Biochemist: The target is a bacterial endonuclease: MKHWFVYMVRCADRSLYTGIATDVDRRVEEHNSTGNLGAKYTRARQPVNLVYSETAESRSEASKREYKIKKMTKLAKEKLITST

The starting nanobody, numbered sequentially along its chain, is: QVQLVESGGGLVQAGGSLRLSCGASGTFIRIYNTGWYRQASGKQRELVASIERSGITDYADSVKGRFTISRDNAKNTVYLQMNSLKPEDTAVYYCKALIYDRGRSEHYWGQGTQVTVSS

Predicted starting complex, target first:
Amino acid sequence: MKHWFVYMVRCADRSLYTGIATDVDRRVEEHNSTGNLGAKYTRARQPVNLVYSETAESRSEASKREYKIKKMTKLAKEKLITST
Amino acid sequence: QVQLVESGGGLVQAGGSLRLSCGASGTFIRIYNTGWYRQASGKQRELVASIERSGITDYADSVKGRFTISRDNAKNTVYLQMNSLKPEDTAVYYCKALIYDRGRSEHYWGQGTQVTVSS
């Protein structure tokens, strides 16, 4: 069964970028690549490092969760990263 | 299966020092960010210190200047050096790490280690 993850990376300017992937480590490598494999936002702010990951039951659930996280303030995202 | 194991807790007098260790077990794992948390009796668990894969650290105001987080990537171990301990530092200390293992990146918690600081 393929697992979906909702993740956040810390960019070089200390901002956070949220995405979904089935292989978060490969996706982070893509964000850090010299080509167009990553996102425009992260390409401008390399290197990026993984700081948060959670599993989702499906791509649809991952997308819903991604949307919710993207709408959070930076403070709320930082609290999620360090949540108990 | 990946496991985190804390060690180094114990009873110490105020003004003393302890060093906590958080070791990650597993073959072919990668550790991203790690945090030390503590929970005093009747209180919520709180972040004490964190270290990102880049090496950047952050500390709770209550421990700045007294505690130092560090890591040894060769041993997959993160440390918390606790100096100038106060009775208020008494708590169960937990490590939490974001770990990659065979295609999965997930958060893991250790079991906790008790730190007791007597006056």
């Amino acid at each position: 069964m393929k697992h979906w993850f909702v993740y956040m990376v810390r960019c070089a300017d200390r901002s956070l970028y949220t995405g979904i992937a089935t292989d978060v480590d490969r996706r982070v490598e893509e964000h850090n690549s010299t080509g167009n494999l990553g996102a425009k936002y992260t390409r401008a702010r390399q290197p990026v490092n993984l700081v948060y990951s959670e599993t989702a039951e499906s791509r649809s659930e991952a997308s819903k969760r991604e949307y919710k996280i993207k709408k959070m303030t930076k403070l709320a995202k930082e609290k999620l990263i360090t949540s108990t | 299966q990946v496991q985190l194991v804390e060690s180094g807790g114990g009873l110490v007098q105020a003004g003393g020092s302890l060093r906590l260790s958080c070791g990650a077990s597993g073959t072919f794992i990668r550790i991203y960010n790690t945090g030390w948390y503590r929970q005093a009796s009747g209180k919520q668990r709180e972040l004490v210190a964190s270290i990102e894969r880049s090496g950047i650290t952050d500390y709770a105001d209550s421990v700045k200047g007294r505690f130092t987080i560090s890591r040894d990537n060769a041993k997959n171990t993160v440390y918390l050096q606790m100096n100038s301990l106060k009775p208020e530092d008494t708590a169960v200390y937990y490590c939490k790490a974001l770990i990659y293992d065979r295609g999965r990146s997930e958060h893991y918690w250790g079991q906790g280690t008790q730190v007791t600081v007597s006056s």

All structures and binding effects here are model predictions, not experimental findings.

The first design changes the binder's His107 to Leu. What happens?

Structural biologist: His107, in CDR3, hydrogen-bonds to the backbone of the target's Ser53. Computed binding goes down sharply, and no reliable pose emerges. Leucine's side chain cannot make that bond, which may explain the loss.

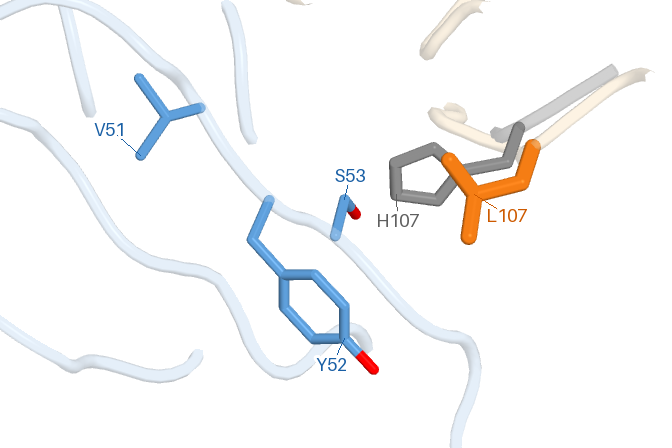
His107 to Leu near Val51, Tyr52 and Ser53, with the old side chain gray, the new one orange and target residues blue. These views use one predicted model apiece and draw its polar contacts as dashes; only those that persist from model to model count as bonds in the text.

Biochemist: What about Tyr32 to Met, in CDR1?

Structural biologist: Tyr32 hydrogen-bonds to the target's Asp25 and rests against both it and Leu50. Computed binding goes far down, leaving the placement uncertain. A flexible methionine probably substitutes poorly for a broad, rigid ring.

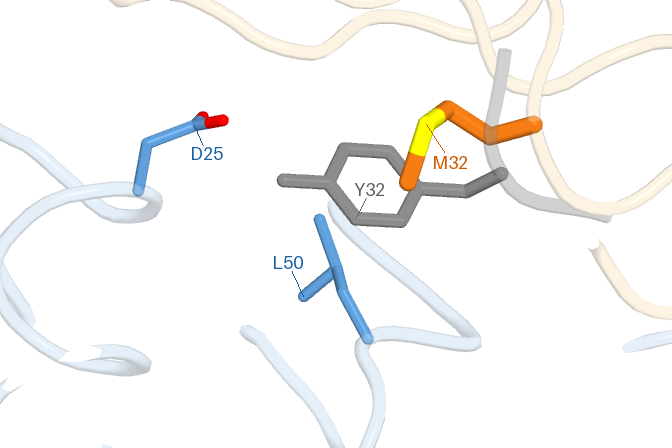
Tyr32 to Met, overlaid on the baseline pose, with the target's Asp25 and Leu50.

Biochemist: And Arg30 to Gln, in the same loop?

Structural biologist: Arg30 forms a salt bridge with the target's Asp25. Computed binding goes down. Gln30 finds no lasting partner, although the binder's Glu52 now lies against the target's Arg10. The missing charge pair is the likely cost.

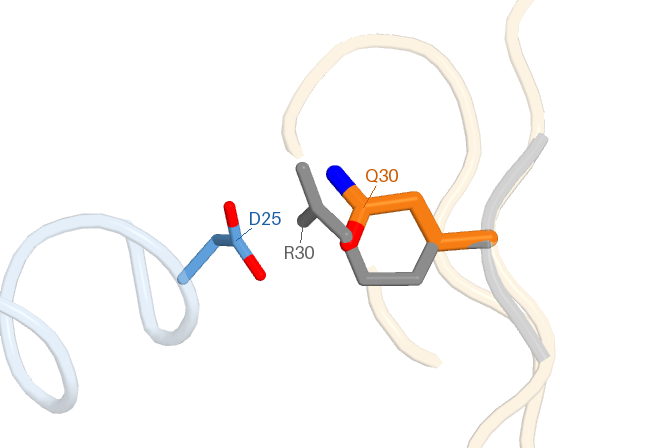
Arg30 to Gln beside the target's Asp25.

Biochemist: Suppose Ser105 to Gly is combined with His107 to Leu.

Structural biologist: Both CDR3 residues hydrogen-bond to the target's Ser53, Ser105 through its backbone, and Ser105 also bonds to Asp25. Computed binding goes down steeply, with no dependable pose. Leu107 does that alone, so glycine's effect is unknown.

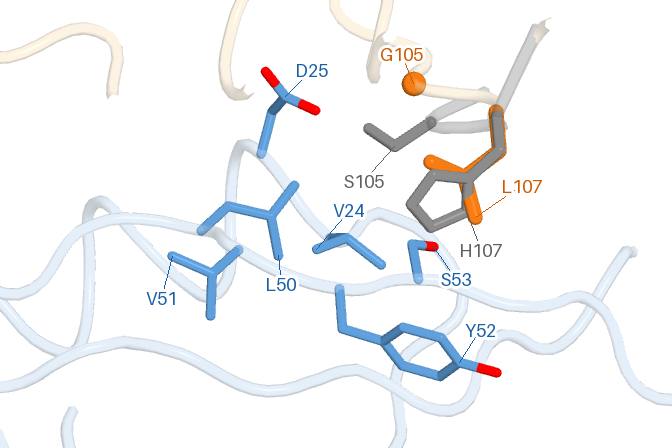
Ser105 to Gly and His107 to Leu, overlaid on the baseline pose, near the target's Asp25 and Ser53.

Biochemist: How about Gly103 to Thr with Glu106 to Asp?

Structural biologist: These CDR3 residues only graze the target, Gly103 at Phe5 and Thr22, Glu106 at Phe5 and Thr55. Computed binding goes down heavily, and the nanobody cannot be placed reliably. Such faint contacts don't explain it; the loop's shape may be disturbed.

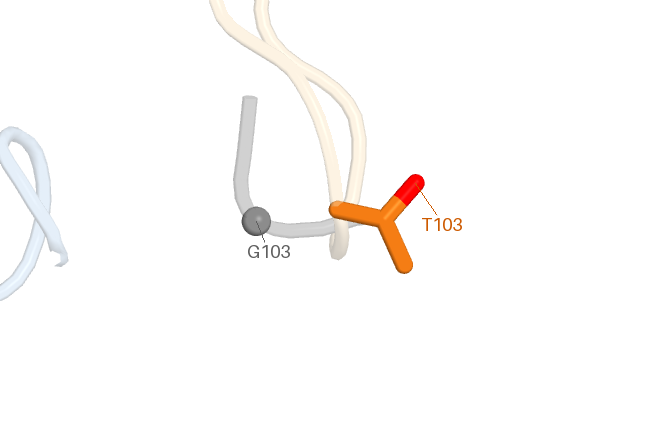
Gly103 to Thr, overlaid on the baseline pose, with no target residue close enough to draw.

Biochemist: What do Tyr32 to Ser and Tyr100 to Glu do together?

Structural biologist: Both tyrosines, in CDR1 and CDR3, touch the target's Asp25, and Tyr32 also meets Leu50. Computed binding goes a long way down, without a credible pose. Losing the rings could be responsible, as could putting an acid near Asp25.

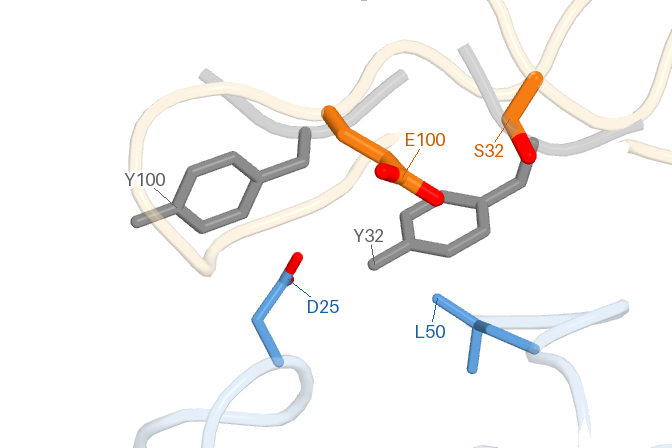
Tyr32 to Ser and Tyr100 to Glu, overlaid on the baseline pose, with the target's Asp25 and Leu50.

Biochemist: And Tyr32 to Ile by itself?

Structural biologist: This replaces the ring spanning the target's Asp25 and Leu50. Computed binding goes down. Ile32 touches Leu50 and Val51, but the nanobody shifts: its Tyr37 leaves the target's Thr82, and its Glu52 approaches the like-charged Glu78. Hydrophobicity alone seems insufficient here.

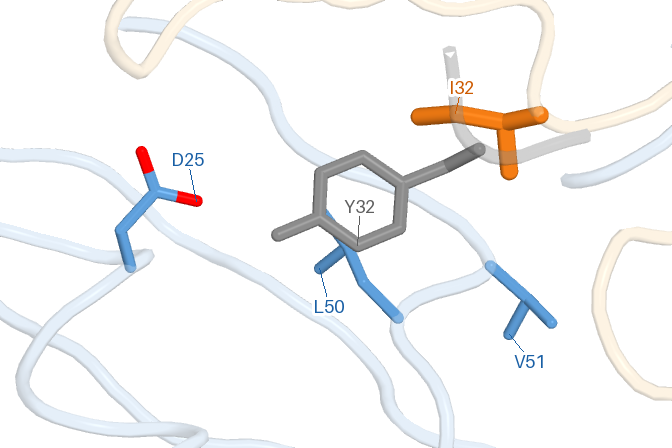
Tyr32 to Ile with the target's Asp25, Leu50 and Val51.

Biochemist: What follows from Tyr100 to Pro?

Structural biologist: Tyr100 leans on the target's Asp25. Computed binding goes down greatly. Proline still touches Asp25, but the binder's Tyr32 stops packing there, and its Tyr37 stops packing against the target's Thr82 and Thr84. Proline's constrained backbone may distort CDR3.

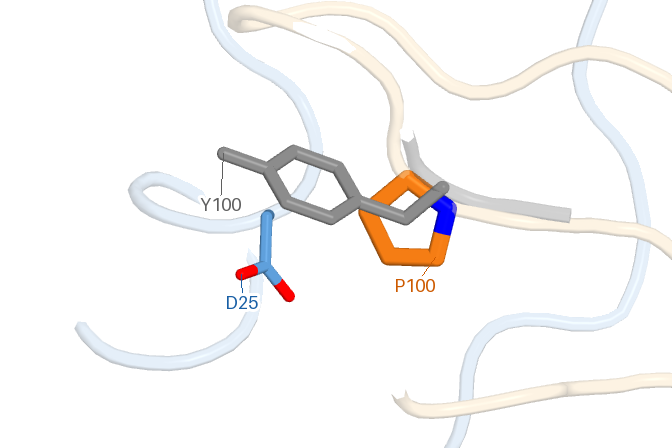
Tyr100 to Pro beside the target's Asp25.

Biochemist: In CDR2, what about Ile56 to Trp?

Structural biologist: Ile56 sits against the target's Arg14. Computed binding goes up, making this the new baseline. Trp56 keeps the same partner, and its electron-rich ring plausibly suits arginine's flat, positive end through a cation–pi interaction.

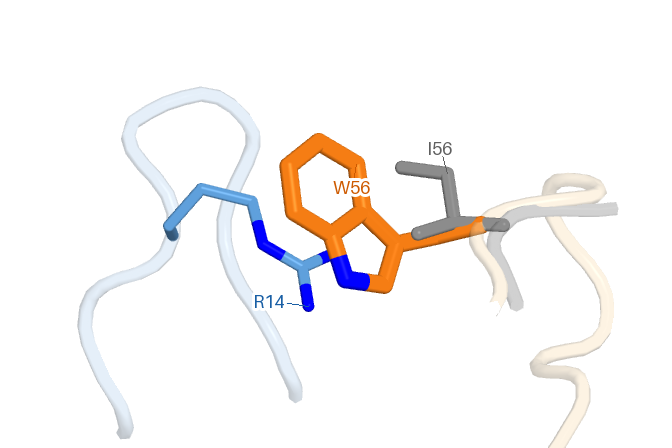
Ile56 to Trp beside the target's Arg14.

Biochemist: How do Tyr32 to Val and Ser105 to Val fare?

Structural biologist: In this baseline, Tyr32 bonds to the target's Asp25 and touches Leu50, while Ser105's backbone bonds to Ser53. Down goes computed binding, by a wide margin. The pose moves, Val32 scarcely reaches Leu50, and Val105 merely rests on Ser53. The binder's Asn33 also loses the target's Val51. Either valine could be responsible.

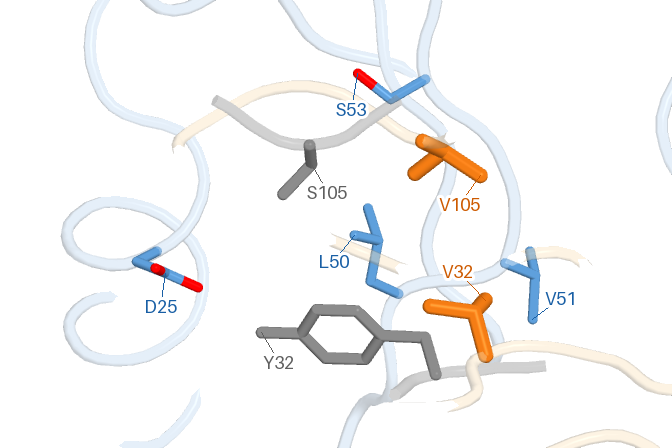
Tyr32 to Val and Ser105 to Val with the target's Asp25, Leu50, Val51 and Ser53.

Biochemist: And Tyr32 to Trp with Tyr100 to Phe?

Structural biologist: Again, Tyr32 meets the target's Asp25 and Leu50, and Tyr100 lies on Asp25. Computed binding goes up, and both changes join the baseline. Trp32 covers Asn49 and Leu50, Phe100 stays on Asp25, and the binder's Ser105 gains a backbone bond to that aspartate. Tyr32's hydrogen bond and Arg30's salt bridge disappear, so neither looks indispensable. Broader aromatic packing may compensate, though neither change can be credited separately.

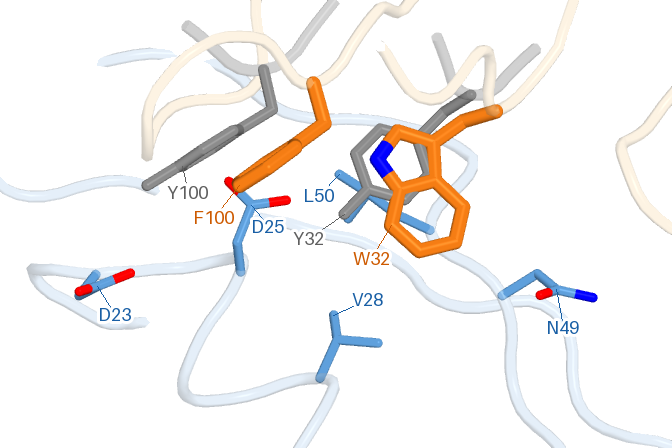
Tyr32 to Trp and Tyr100 to Phe with the target's Asp25, Asn49 and Leu50.

Biochemist: What about Asn33 to Ser with Trp56 to Val?

Structural biologist: Asn33, in CDR1, hydrogen-bonds to the backbone of the target's Val51, and Trp56 covers Arg14. Computed binding goes down drastically, and no pose is trustworthy. Both side chains shrink, perhaps leaving too little contact, but their effects can't be separated.

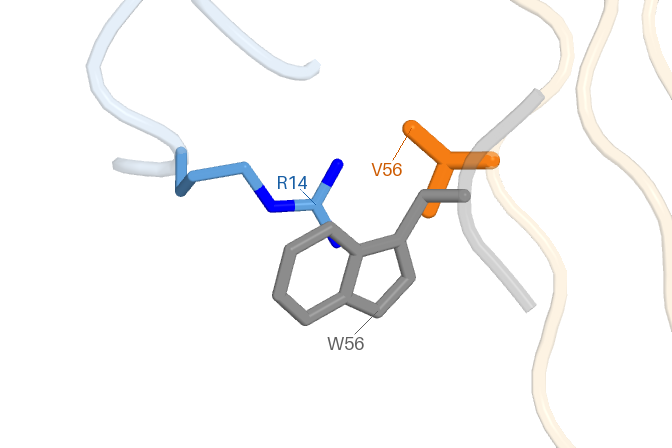
Trp56 to Val beside the target's Arg14.

Biochemist: And Asn33 to Ile?

Structural biologist: This gives up the hydrogen bond to the target's Val51 backbone. Computed binding goes up, so Ile33 is carried forward. It nestles against Val51, suggesting that nonpolar contact is worth more here than the bond.

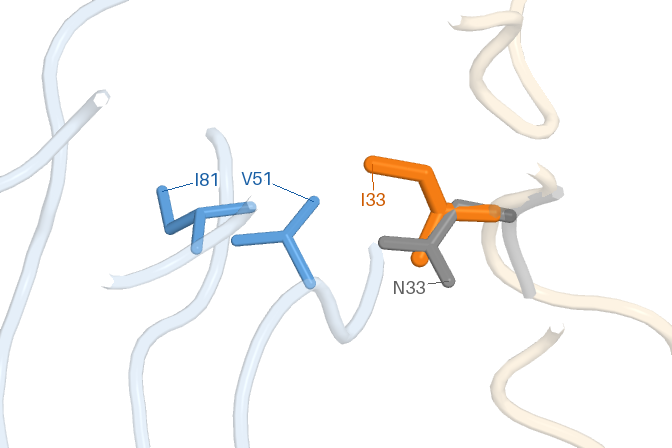
Asn33 to Ile with the target's Val51 and Ile81.

Biochemist: Take Glu52 to Leu with Phe100 to Tyr.

Structural biologist: Glu52, in CDR2, forms salt bridges with the target's Arg10 and Arg14 and touches Val51; Phe100 rests on Asp25. Computed binding goes far down, with no settled pose. Earlier baselines tolerate Tyr100, so I suspect the lost salt bridges, though this pair cannot prove it.

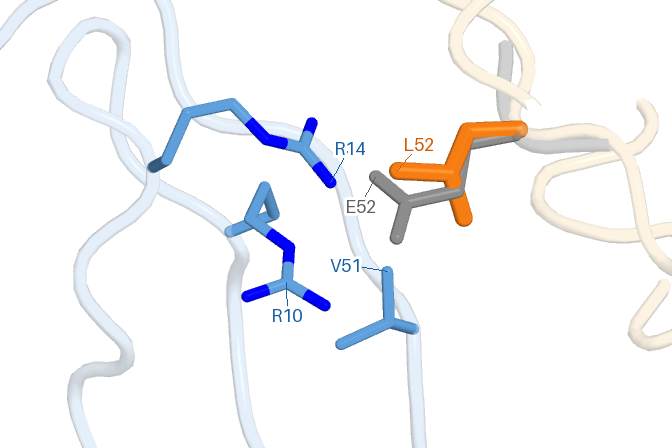
Glu52 to Leu, overlaid on the baseline pose, with the target's Arg10, Arg14 and Val51.

Biochemist: What does Trp56 to Glu do?

Structural biologist: It removes the ring lying on the target's Arg14. Computed binding goes down sharply, and the placement becomes unreliable. Although glutamate could pair with arginine, it offers less packing surface and may repel the binder's Glu52, which already serves Arg14.

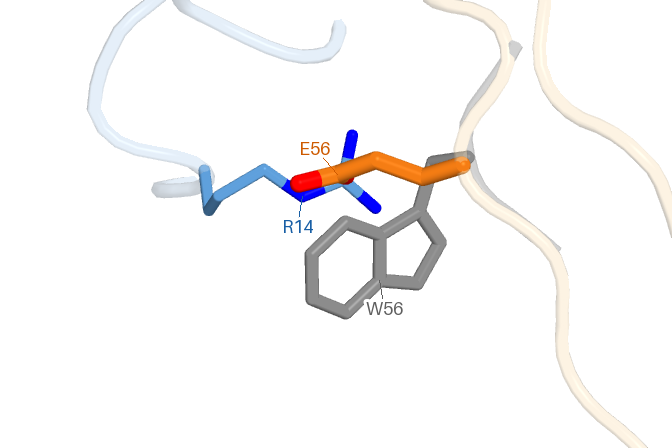
Trp56 to Glu, overlaid on the baseline pose, beside the target's Arg14.

Biochemist: And Arg53 to Thr with Ser54 to Thr, also in CDR2?

Structural biologist: Arg53 lies against the target's Asn49, while Ser54 brushes Arg14 and Asn49. There is a large move down in computed binding. Thr53 gains a hydrogen bond to Asn49, and Thr54 stays peripheral. But the pose shifts, pulling the binder's Trp32 off Asn49 and Leu50 and breaking Tyr37's bond to the target's Thr82. Those losses probably outweigh the gains.

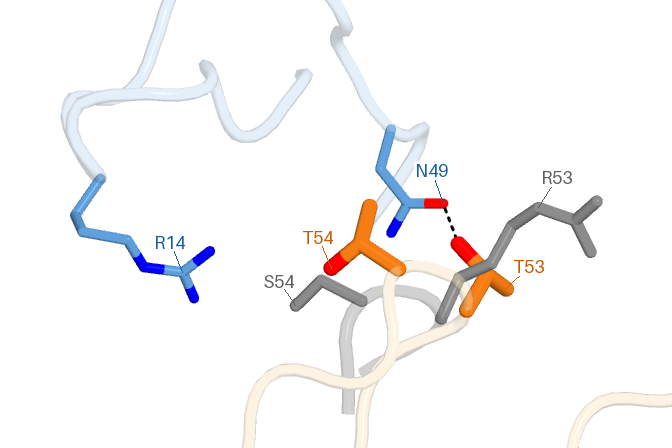
Arg53 to Thr and Ser54 to Thr with the target's Arg14 and Asn49.

Biochemist: How about Trp32 to Glu?

Structural biologist: Trp32 covers the target's Asn49 and Leu50. Computed binding goes down. Glu32 still reaches Leu50 but brings its negative charge near Asp25, and the binder's Arg53 loses Asn49. Repulsion and the missing ring probably both contribute.

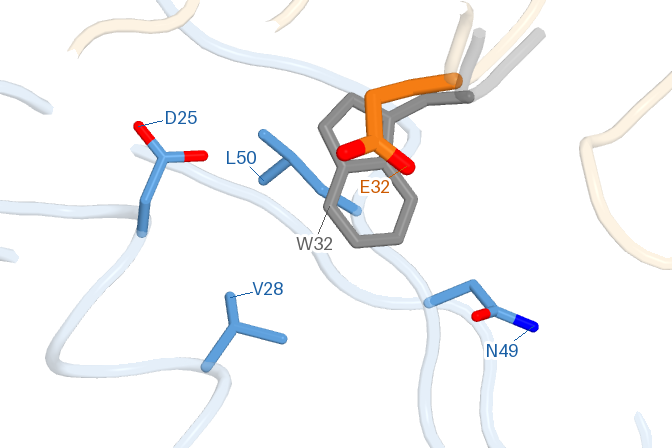
Trp32 to Glu with the target's Asp25, Val28, Asn49 and Leu50.

Biochemist: And Trp56 to Phe with Phe100 to Leu?

Structural biologist: The original rings sit on the target's Arg14 and Asp25, respectively. Computed binding holds about level, and the baseline stays. Each replacement keeps its partner, suggesting that a smaller ring serves at 56 and that 100 need not be aromatic, though opposing effects could cancel.

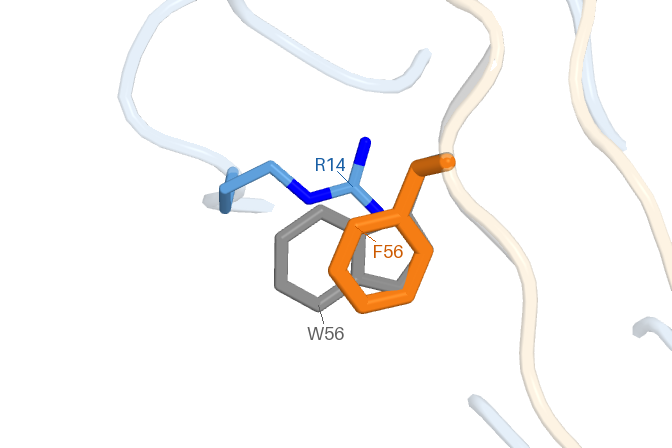
Trp56 to Phe beside the target's Arg14.

Biochemist: Which design comes out best overall?

Structural biologist: The one carrying Tyr32 to Trp, Asn33 to Ile, Ile56 to Trp and Tyr100 to Phe. Its computed binding is far above the start, with a confidently predicted interface.

Its sequence is: QVQLVESGGGLVQAGGSLRLSCGASGTFIRIWITGWYRQASGKQRELVASIERSGWTDYADSVKGRFTISRDNAKNTVYLQMNSLKPEDTAVYYCKALIFDRGRSEHYWGQGTQVTVSS

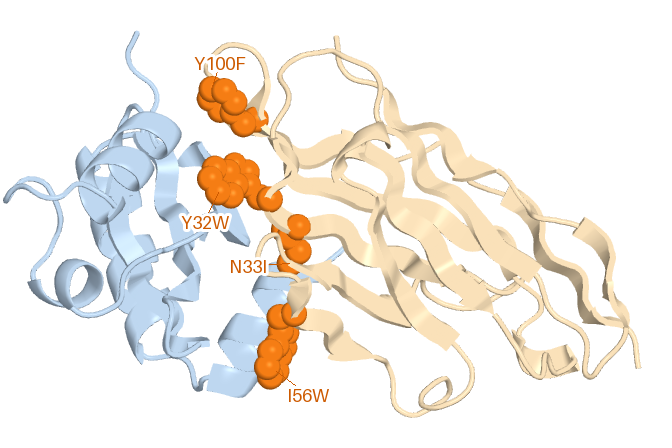
The final complex, with the target pale blue, the binder pale orange and side chains that differ from the start as orange spheres.

Biochemist: So what does this target want from a binder?

Structural biologist: The predictions favor nonpolar cover over the target's Asn49 to Tyr52 strand, with a large aromatic at binder position 32, isoleucine at 33 and the unchanged Leu98. By the target's Arg10 and Arg14, they favor an acid at 52 and an aromatic at 56. At the target's Asp25, they favor a bulky nonpolar residue at 100, alongside hydrogen bonds from Ser105.

The binder's Tyr37, Arg45, Leu47, Lys96 and Trp109 hold the target's Thr82 to Thr84 in the model, though none is varied here. The predictions argue against nonaromatic residues at 32, acids near Asp25 or at 56, proline at 100 and leucine at 107. They also suggest caution at 53–54 and around the CDR3 tip, where even lightly touching residues may support the pose.